The target is cytochrome B6 from Nostocales.

Target sequence: MKRREFFQWVGLSLLASSLPIAFAALTSDDDTLASPAPNKAAKDWQKIGSVAQLDKNGQLLVENSPIGAVLVVGTSKKPKNLIAVRPNCTHQGCTVEWKSNQFACPCHGARFSDKGKVNNGPAEKPLRTYLAKIEAGSVFVKSV

Starting binder: NIVAMLIENYMEFIGYMATETEDGDIDYFEEMLRDFKRDAEKLLKEDYSPKEKEALRIMLRNIDFKLRLFEEFKNQ

This is the structural model for those sequences.
């Protein structure tokens, strides 16, 4: 069996199981989380995505989280090495990209270290950083 | 609800795995299955409802089946 066919078979074996039905029964009581409450002060861990979303590309960008824009770099295999920043360049607010082990602003060439420190202008202030962790297959961030 | 979140994340992860090609990392996906198993086992030891515990047991059986599939694939 080829590897691609194997992965497809593993995926189909989920749908053939009782797990989707059990999950639906678990969530069917209309005990929905009422709308996501916008927390005015995100002092606690905020869920920004899943390990599948993170690991697919080795990064996860969320533009509209409860704490604003967040970029997490890394994978769930090394959760202590996750890097989480506010990805708005401190020069003029362009969204930075993770390239060559640093953050690069595509607008005017500002560069920032993996800790958000300015490596190259024209930006003069560091990127805001966050704590990051993985719990129960979700990616969480927290203000310091 | 952390039980529902774990099960949803597991099902999403299996969906991601199902889209892999011939370049898919067998060892990575097997390790992630074992991580989901550990998380489910930890929650099963806590005082959740019978409905939540049953869903966790179904998830664990689903993972164990997949781990056997991985073992067989690696031995072909």
């Amino acid at each position: 069996m080829k590897r691609r066919e194997f992965f497809q078979w593993v995926g189909l074996s989920l749908l053939a199981s009782s797990l989707p039905i059990a999950f639906a029964a678990l969530t069917s009581d209309d005990d929905t989380l009422a709308s996501p409450a916008p927390n005015k002060a995100a002092k606690d861990w905020q869920k920004i995505g899943s390990v599948a979303q993170l690991d697919k590309n080795g990064q996860l960008l969320v533009e509209n989280s409860p704490i604003g824009a967040v970029l997490v770099v890394g994978t769930s295999k090394k959760p202590k090495n996750l890097i989480a920043v506010r990805p708005n360049c401190t020069h003029q607010g362009c969204t930075v990209e993770w390239k060559s082990n640093q953050f690069a602003c595509p607008c005017h060439g500002a560069r920032f270290s993996d800790k958000g420190k300015v490596n190259n202008g024209p930006a003069e202030k560091p990127l805001r950083t966050y704590l990051a962790k993985i719990e129960a297959g979700s990616v969480f961030v927290k203000s310091v | 609800n952390i039980v529902a979140m774990l099960i949803e994340n597991y099902m999403e992860f299996i969906g991601y795995m199902a889209t892999e090609t011939e370049d898919g990392d067998i060892d990575y996906f097997e390790e992630m299955l074992r991580d989901f198993k550990r998380d489910a086992e930890k929650l099963l030891k806590e005082d959740y409802s019978p409905k939540e515990k049953e869903a966790l047991r179904i998830m664990l059986r689903n993972i164990d089946f997949k781990l056997r599939l991985f073992e067989e694939f690696k031995n072909q």

All structures and binding changes here come from computed predictions of the interface, not from measurements.

## Positions 11 and 22

What do Met11→Leu and Glu22→Asp do to the starting binder, our first template? The pair is predicted to be harmful, so the template stays. Leu11 still touches the target's Leu14, Leu19 and Phe23 but loses Pro20. Asp22 keeps the hydrogen bonds to the backbone of target Arg3 and Arg4 but stops packing against Lys2, Arg3 and Arg4. Both side chains may be too short.

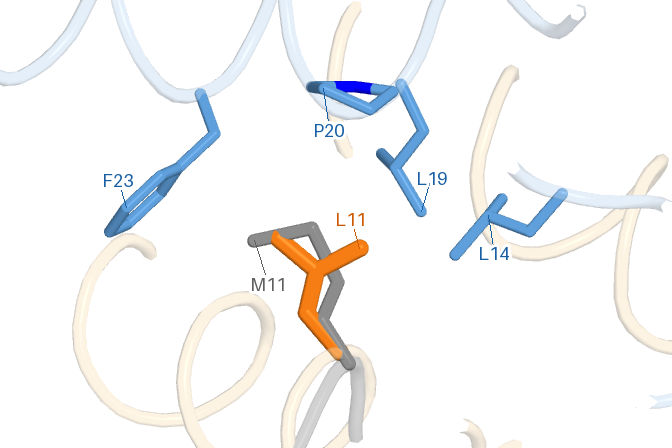
Met11→Leu, with the old side chain gray, the new one orange, and target Leu14, Leu19, Pro20 and Phe23 blue. Here and below, any dashes link polar atoms that lie close in one sampled model; the text follows the consensus of the predictions, so the two can differ.

## Positions 11, 12 and 32

How does a mutant with Met11→Phe, Glu12→Gln and Met32→Leu fare? It is predicted to be very harmful, with no reliable binding pose. A rigid ring might not fit Met11's hydrophobic patch, and Gln removes the charge from Glu12's hydrogen bond to target Ser50. Met32, lying against target Val51 and Ser76, could also matter.

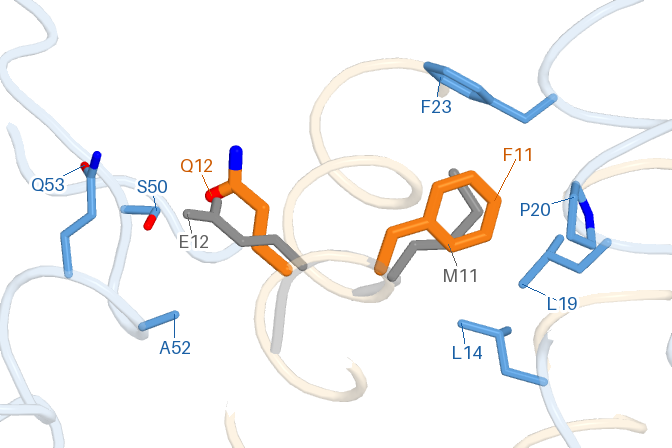
Met11→Phe and Glu12→Gln overlaid on the template's pose, near target Leu19, Phe23, Ser50 and Ala52.

## Position 14

Can an isomer swap, Ile14→Leu in helix 1, make a difference? It is predicted to be helpful and becomes the template. The contact with the target's own Leu14 persists, while binder Ala18 gains target Gly11 and Leu12, and a few contacts elsewhere fade. Leucine suits helices better than isoleucine and may let this one settle closer.

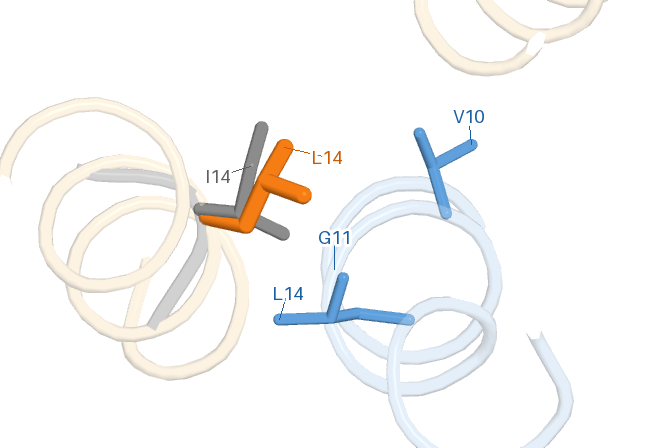
Ile14→Leu beside target Val10, Gly11 and Leu14.

## Positions 25, 26 and 28

What follows from Asp25→Gln, Ile26→Arg and Tyr28→Phe at the start of helix 2? The prediction is very harmful, and no dependable pose emerges. Asp25 only grazed the target, but Ile26 rested on target Arg3, Phe6 and Phe7, where another positive charge seems ill suited. Phe28 also lacks the hydroxyl for Tyr28's hydrogen bond to target Asp55.

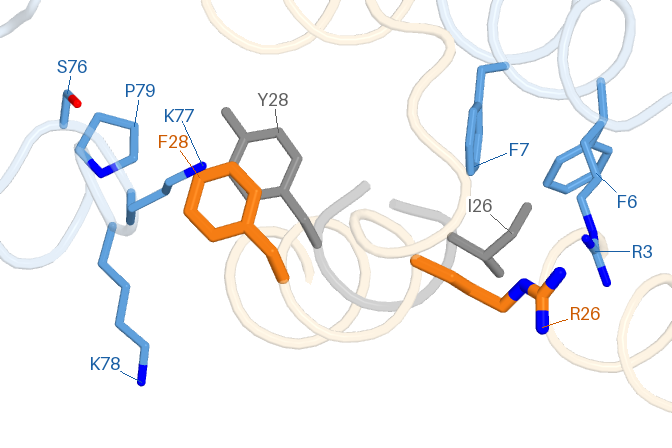
Tyr28→Phe and Ile26→Arg near target Arg3, Phe6, Phe7 and Lys77.

## Positions 12 and 55

Will the binder accept Glu12→Met with Ala55→Pro? These swaps are predicted to be highly harmful, leaving the pose uncertain. Methionine cannot replace the hydrogen bond to target Ser50, and proline may kink helix 3 where Ala55 met target Leu26. Either could be responsible.

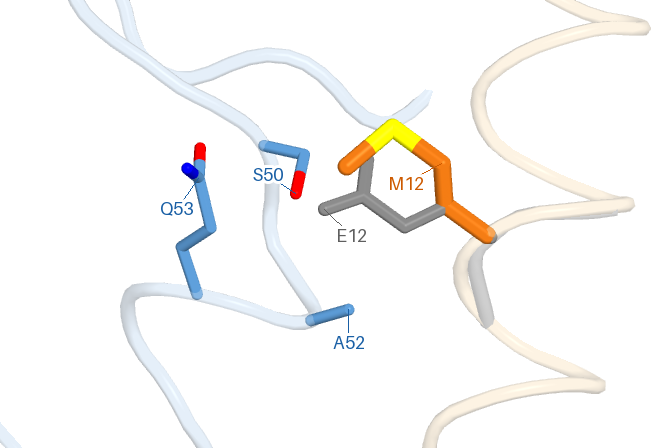
Glu12→Met near target Ser50, Ala52 and Gln53.

## Position 70

What about Phe70→Glu alone, in helix 3? The swap is predicted to be harmful. Phe70 packed against the target's Phe6 and Phe7, whereas Glu70 only brushes Phe6. A carboxylate is probably a poor partner for these nonpolar rings, even though binder Phe29 picks up contacts nearby.

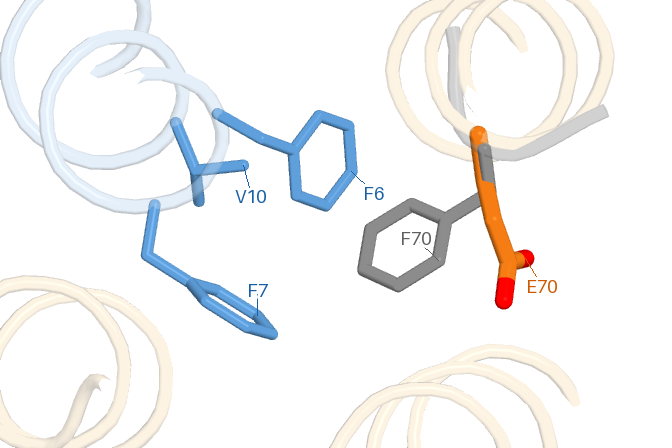
Phe70→Glu beside target Phe6, Phe7 and Val10.

## Positions 28 and 58

How do Tyr28→Leu and Ile58→Val work together? They are predicted to be severely harmful, with no trustworthy pose. Tyr28 hydrogen-bonded to target Asp55 and leaned on Lys77, while Ile58 touched target Leu19. Both replacements are smaller, and leucine cannot make that bond, so two separate patches may suffer.

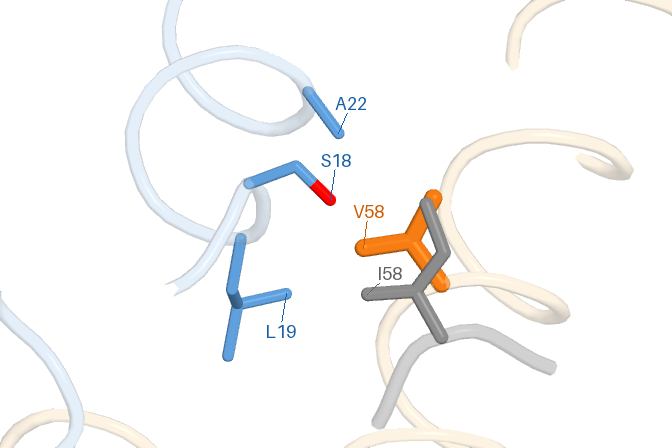
Ile58→Val near target Ser18, Leu19 and Ala22.

## Positions 20 and 58

And if Glu20→Ala accompanies Ile58→Phe? This mutant is predicted to be helpful and takes over as the template. Ala20, in a loop, keeps the contact with target Phe7 without placing a charge beside it. Phe58 trades target Leu19 for Ser18 and Ala22, small residues that plausibly leave room for a ring. The credit cannot be divided.

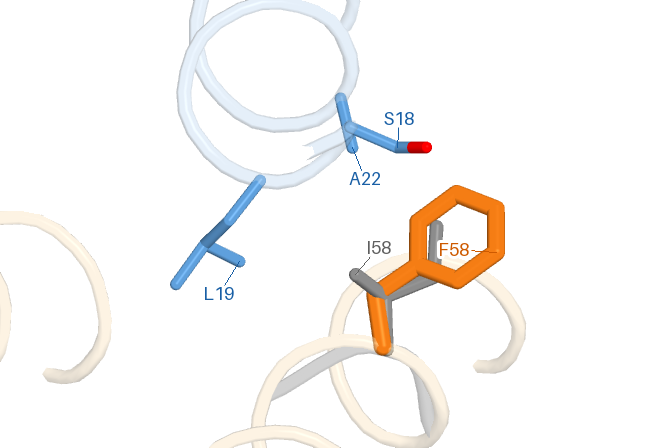
Ile58→Phe beside target Ser18, Leu19 and Ala22.

## Positions 6, 26 and 51

Is there room for Leu6→Tyr, Ile26→Phe and Lys51→Arg? The combination is predicted to be very harmful, and the binder has no convincing placement. Leu6 sat against target Ala136, and Ile26 against target Arg3, Phe6 and Phe7, so either new ring could crowd its site. Arg51 retains the charge that paired Lys51 with target Asp29, making it a less obvious suspect.

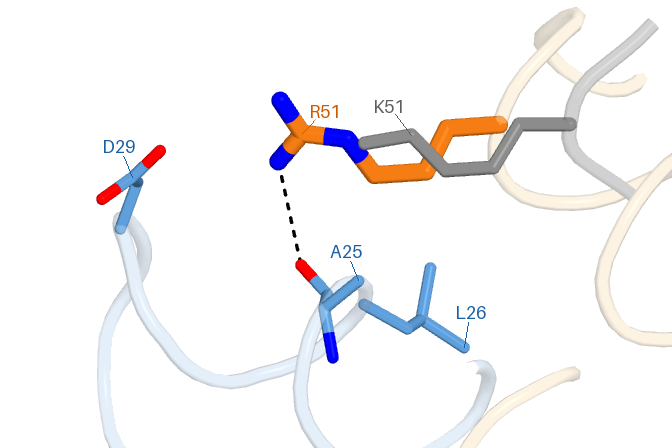
Lys51→Arg near target Ala25, Leu26 and Asp29.

## Positions 36 and 55

What comes of enlarging two side chains with Phe36→Trp and Ala55→Met? The change is predicted to be harmless, ranking about level, and the template stays. In helix 2, Trp36 touches target Gly137 instead of Val51. In helix 3, Met55 meets target Ala22 and Phe23 instead of Leu26. The extra bulk seems to relocate contacts without improving them.

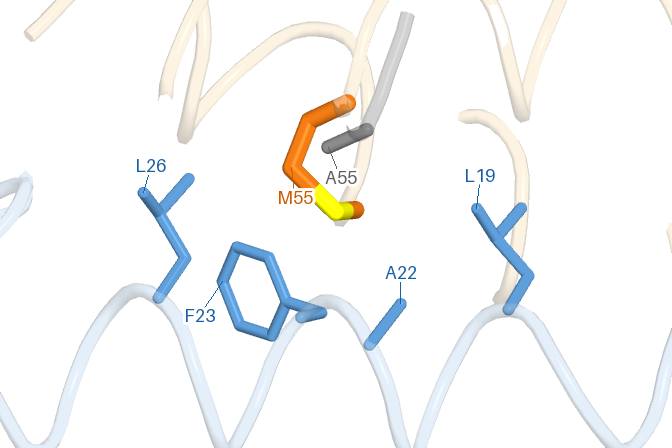
Ala55→Met among target Leu19, Ala22, Phe23 and Leu26.

## Positions 1 and 62

Do Asn1→Ser and Asn62→Glu matter? They are predicted to be helpful, giving a new template. Ser1, at the binder's tip, only grazes target Asp31, and Glu62 in helix 3 skims target Leu14 and Ser17 as asparagine did. These faint contacts do not explain the gain.

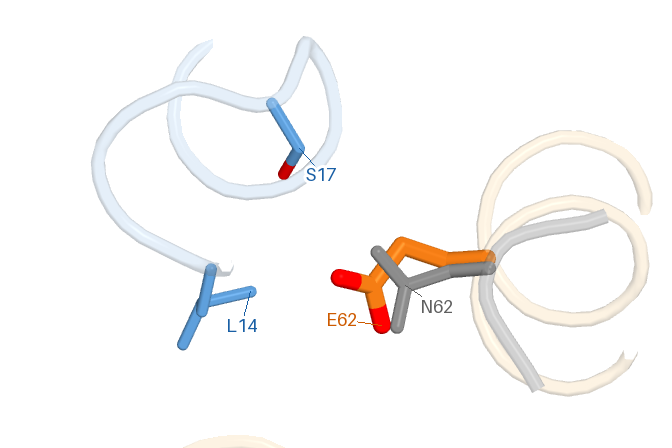
Asn62→Glu near target Leu14 and Ser17.

## Positions 9, 22 and 24

What happens with Asn9→Asp, Glu22→Asp and Gly24→Pro? The predicted effect is very harmful, with no pose to rely on. Asn9 hydrogen-bonded to target Ser138 and the backbone of Ala136 and Gly137, and aspartate lacks its donor group. Proline could distort the loop where Gly24 and Glu22 bonded to target Arg3, and Asp22 shortens that loop's reach.

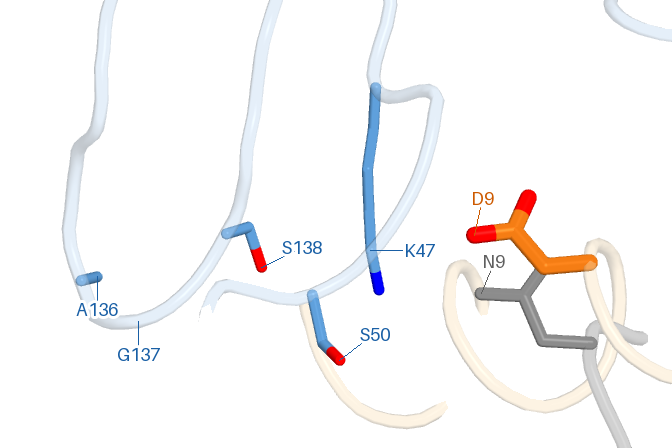
Asn9→Asp near target Ala136, Gly137 and Ser138.

## Positions 24, 30 and 32

How about Gly24→Ser, Glu30→Gln and Met32→Arg? Together they are predicted to be helpful, and the mutant becomes the template. Ser24 preserves the backbone hydrogen bond to target Arg3 and adds packing on Phe7. Arg32 lies against polar target Ser76, where Met32 had been touching Val51, and Gln30 makes no lasting target contact. Ser24 and Arg32 are plausible contributors, though neither is tested alone.

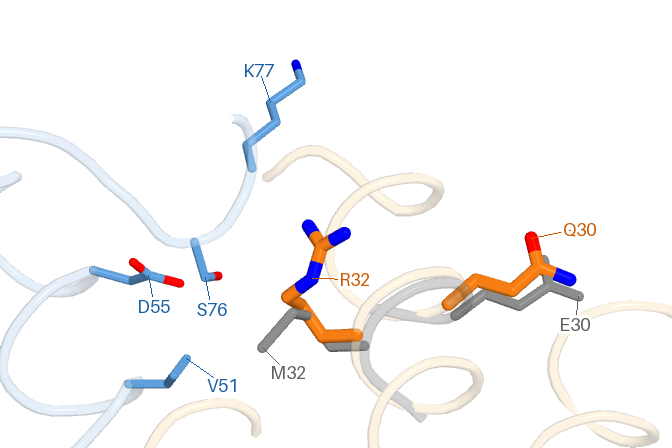
Met32→Arg and Glu30→Gln, with target Val51, Asp55, Ser76 and Lys77.

## Positions 12 and 49

Where do Glu12→Arg and Ser49→Val lead? The mutant is predicted to be strongly harmful. Arg12 loses the hydrogen bond to target Ser50 and scarcely touches it or Ala52. Loop position 49 has no steady target contact before or after, so Arg12 is the likelier cause, although an effect on the binder's fold remains possible.

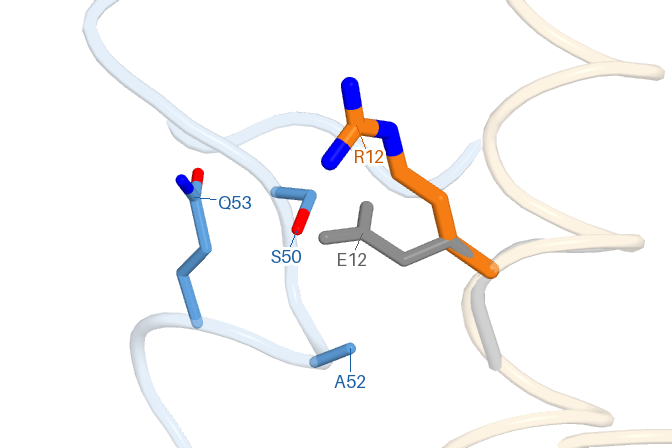
Glu12→Arg beside target Ser50, Ala52 and Gln53.

## Positions 13 and 18

Can helix 1 take Phe13→Leu and Ala18→Ile? The pair is predicted to be very harmful. Phe13 covered target Val51 and Ala52, and Leu13 holds neither. Ile18 adds target Gly11 to its contact with Leu12, but binder Leu14 loses Gly11. Lost ring packing, crowding by isoleucine, or both could explain this.

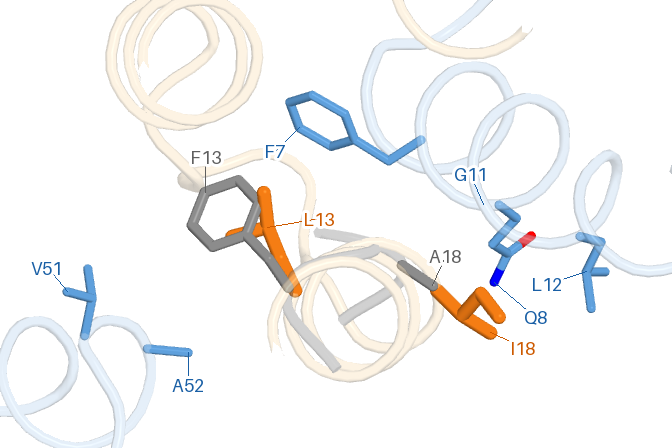
Ala18→Ile and Phe13→Leu near target Gly11, Leu12, Val51 and Ala52.

## Positions 12, 16 and 29

What is the effect of Glu12→Thr, Tyr16→Lys and Phe29→Val? It is predicted to be severely harmful, and the pose is unresolved. Threonine may be too short to reach target Ser50. Tyr16 packed on target Ala52, Asp55 and Lys56 and bonded to Asp55's backbone, while Phe29 met target Phe7. Losing either ring could open a gap.

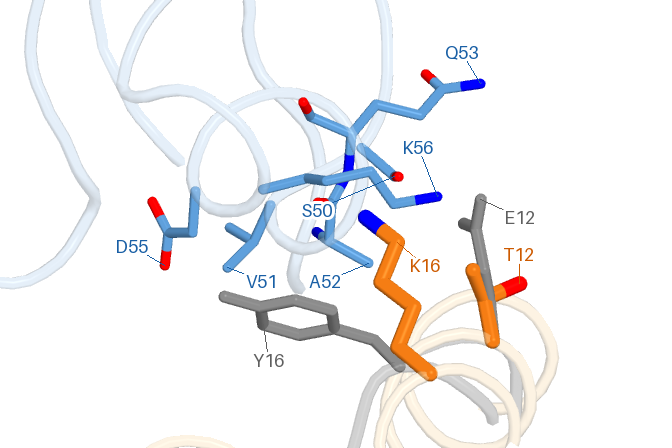
Tyr16→Lys and Glu12→Thr overlaid on the template's pose, near target Ser50, Ala52, Asp55 and Lys56.

## Positions 9, 20 and 26

How does Asn9→Asp fare alongside Ala20→Glu and Ile26→Leu? This set is predicted to be very harmful, with no credible pose. Glu20 was tolerated in earlier templates, which directs suspicion toward the lost Asn9 donor or the reshaped contact of position 26 with target Arg3 and Phe7.

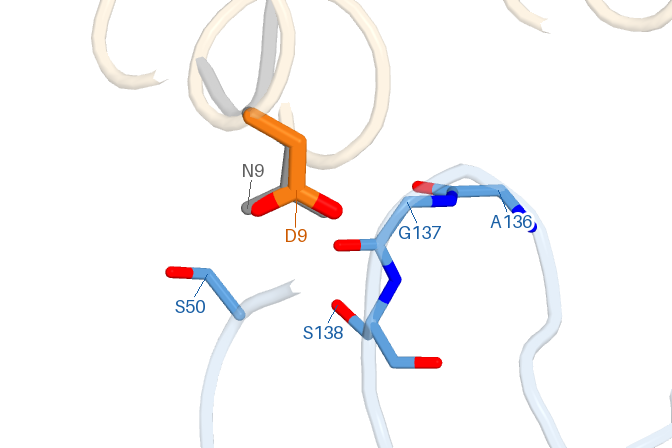
Asn9→Asp overlaid on the template's pose, near target Ala136, Gly137 and Ser138.

## Positions 8 and 20

What do Glu8→Gln and Ala20→Arg bring? They are predicted to be highly harmful. Gln8 still packs on target Phe23, but Arg20 hardly touches target Phe7. Binder Met17 also loses Phe7, and Glu22 loses its bond to the backbone of target Arg3, though Asp23 gains a salt bridge there. Arginine may unsettle this loop beside the target's positively charged N-terminus.

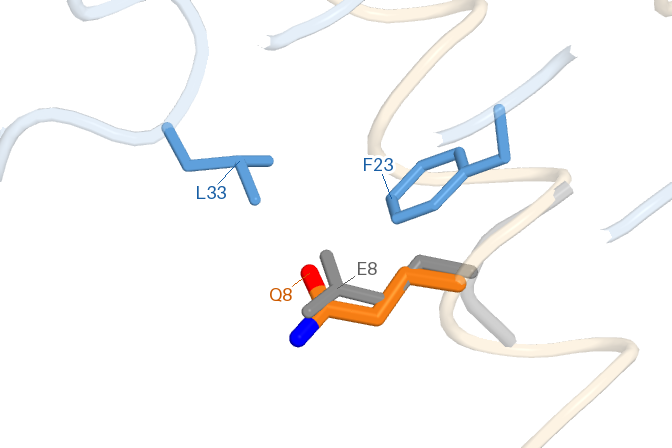
Glu8→Gln near target Phe23 and Leu33.

## What the target favors

The best design is the template made with Gly24→Ser, Glu30→Gln and Met32→Arg, which also carries Ile14→Leu, Glu20→Ala, Ile58→Phe, Asn1→Ser and Asn62→Glu. It has a confidently modelled interface and is predicted to bind far better than the start.

Final binder: SIVAMLIENYMEFLGYMATATEDSDIDYFQERLRDFKRDAEKLLKEDYSPKEKEALRFMLREIDFKLRLFEEFKNQ

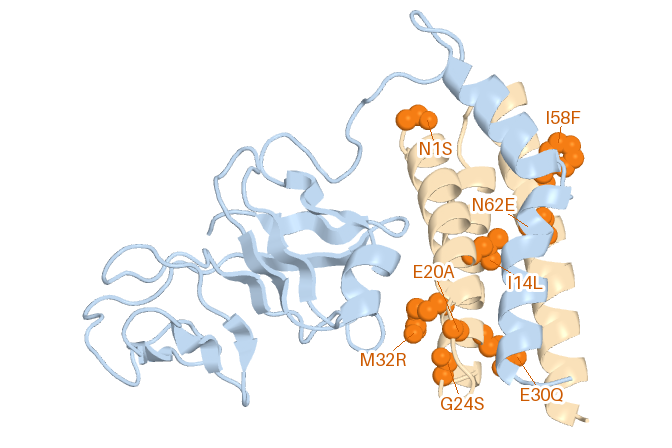
The final complex, with the target pale blue, the binder pale orange, and side chains that differ from the start as orange spheres.

The predictions favor nonpolar cover along the target's N-terminal helices: binder Ile26, Phe29 and Phe70 around target Phe7, Met11 and Leu14 around target Leu14, and Phe58 over target Ser18 and Ala22. They also favor small residues at binder positions 20 and 24, with Glu22 holding the target's backbone at Arg3 and Arg4.

Elsewhere, they favor binder rings at 13 and 16 against target Ala52, and specific hydrogen bonds: Asn9 to the target's Ala136–Ser138 stretch, Glu12 to target Ser50, and Tyr28 to target Asp55.

The swaps to avoid are those that remove these bonds, shrink these rings, put charge against the target's phenylalanines, or place proline in a contacting helix or loop. Only positions 14 and 70 are tested alone, so the other preferences are inferences from combined swaps.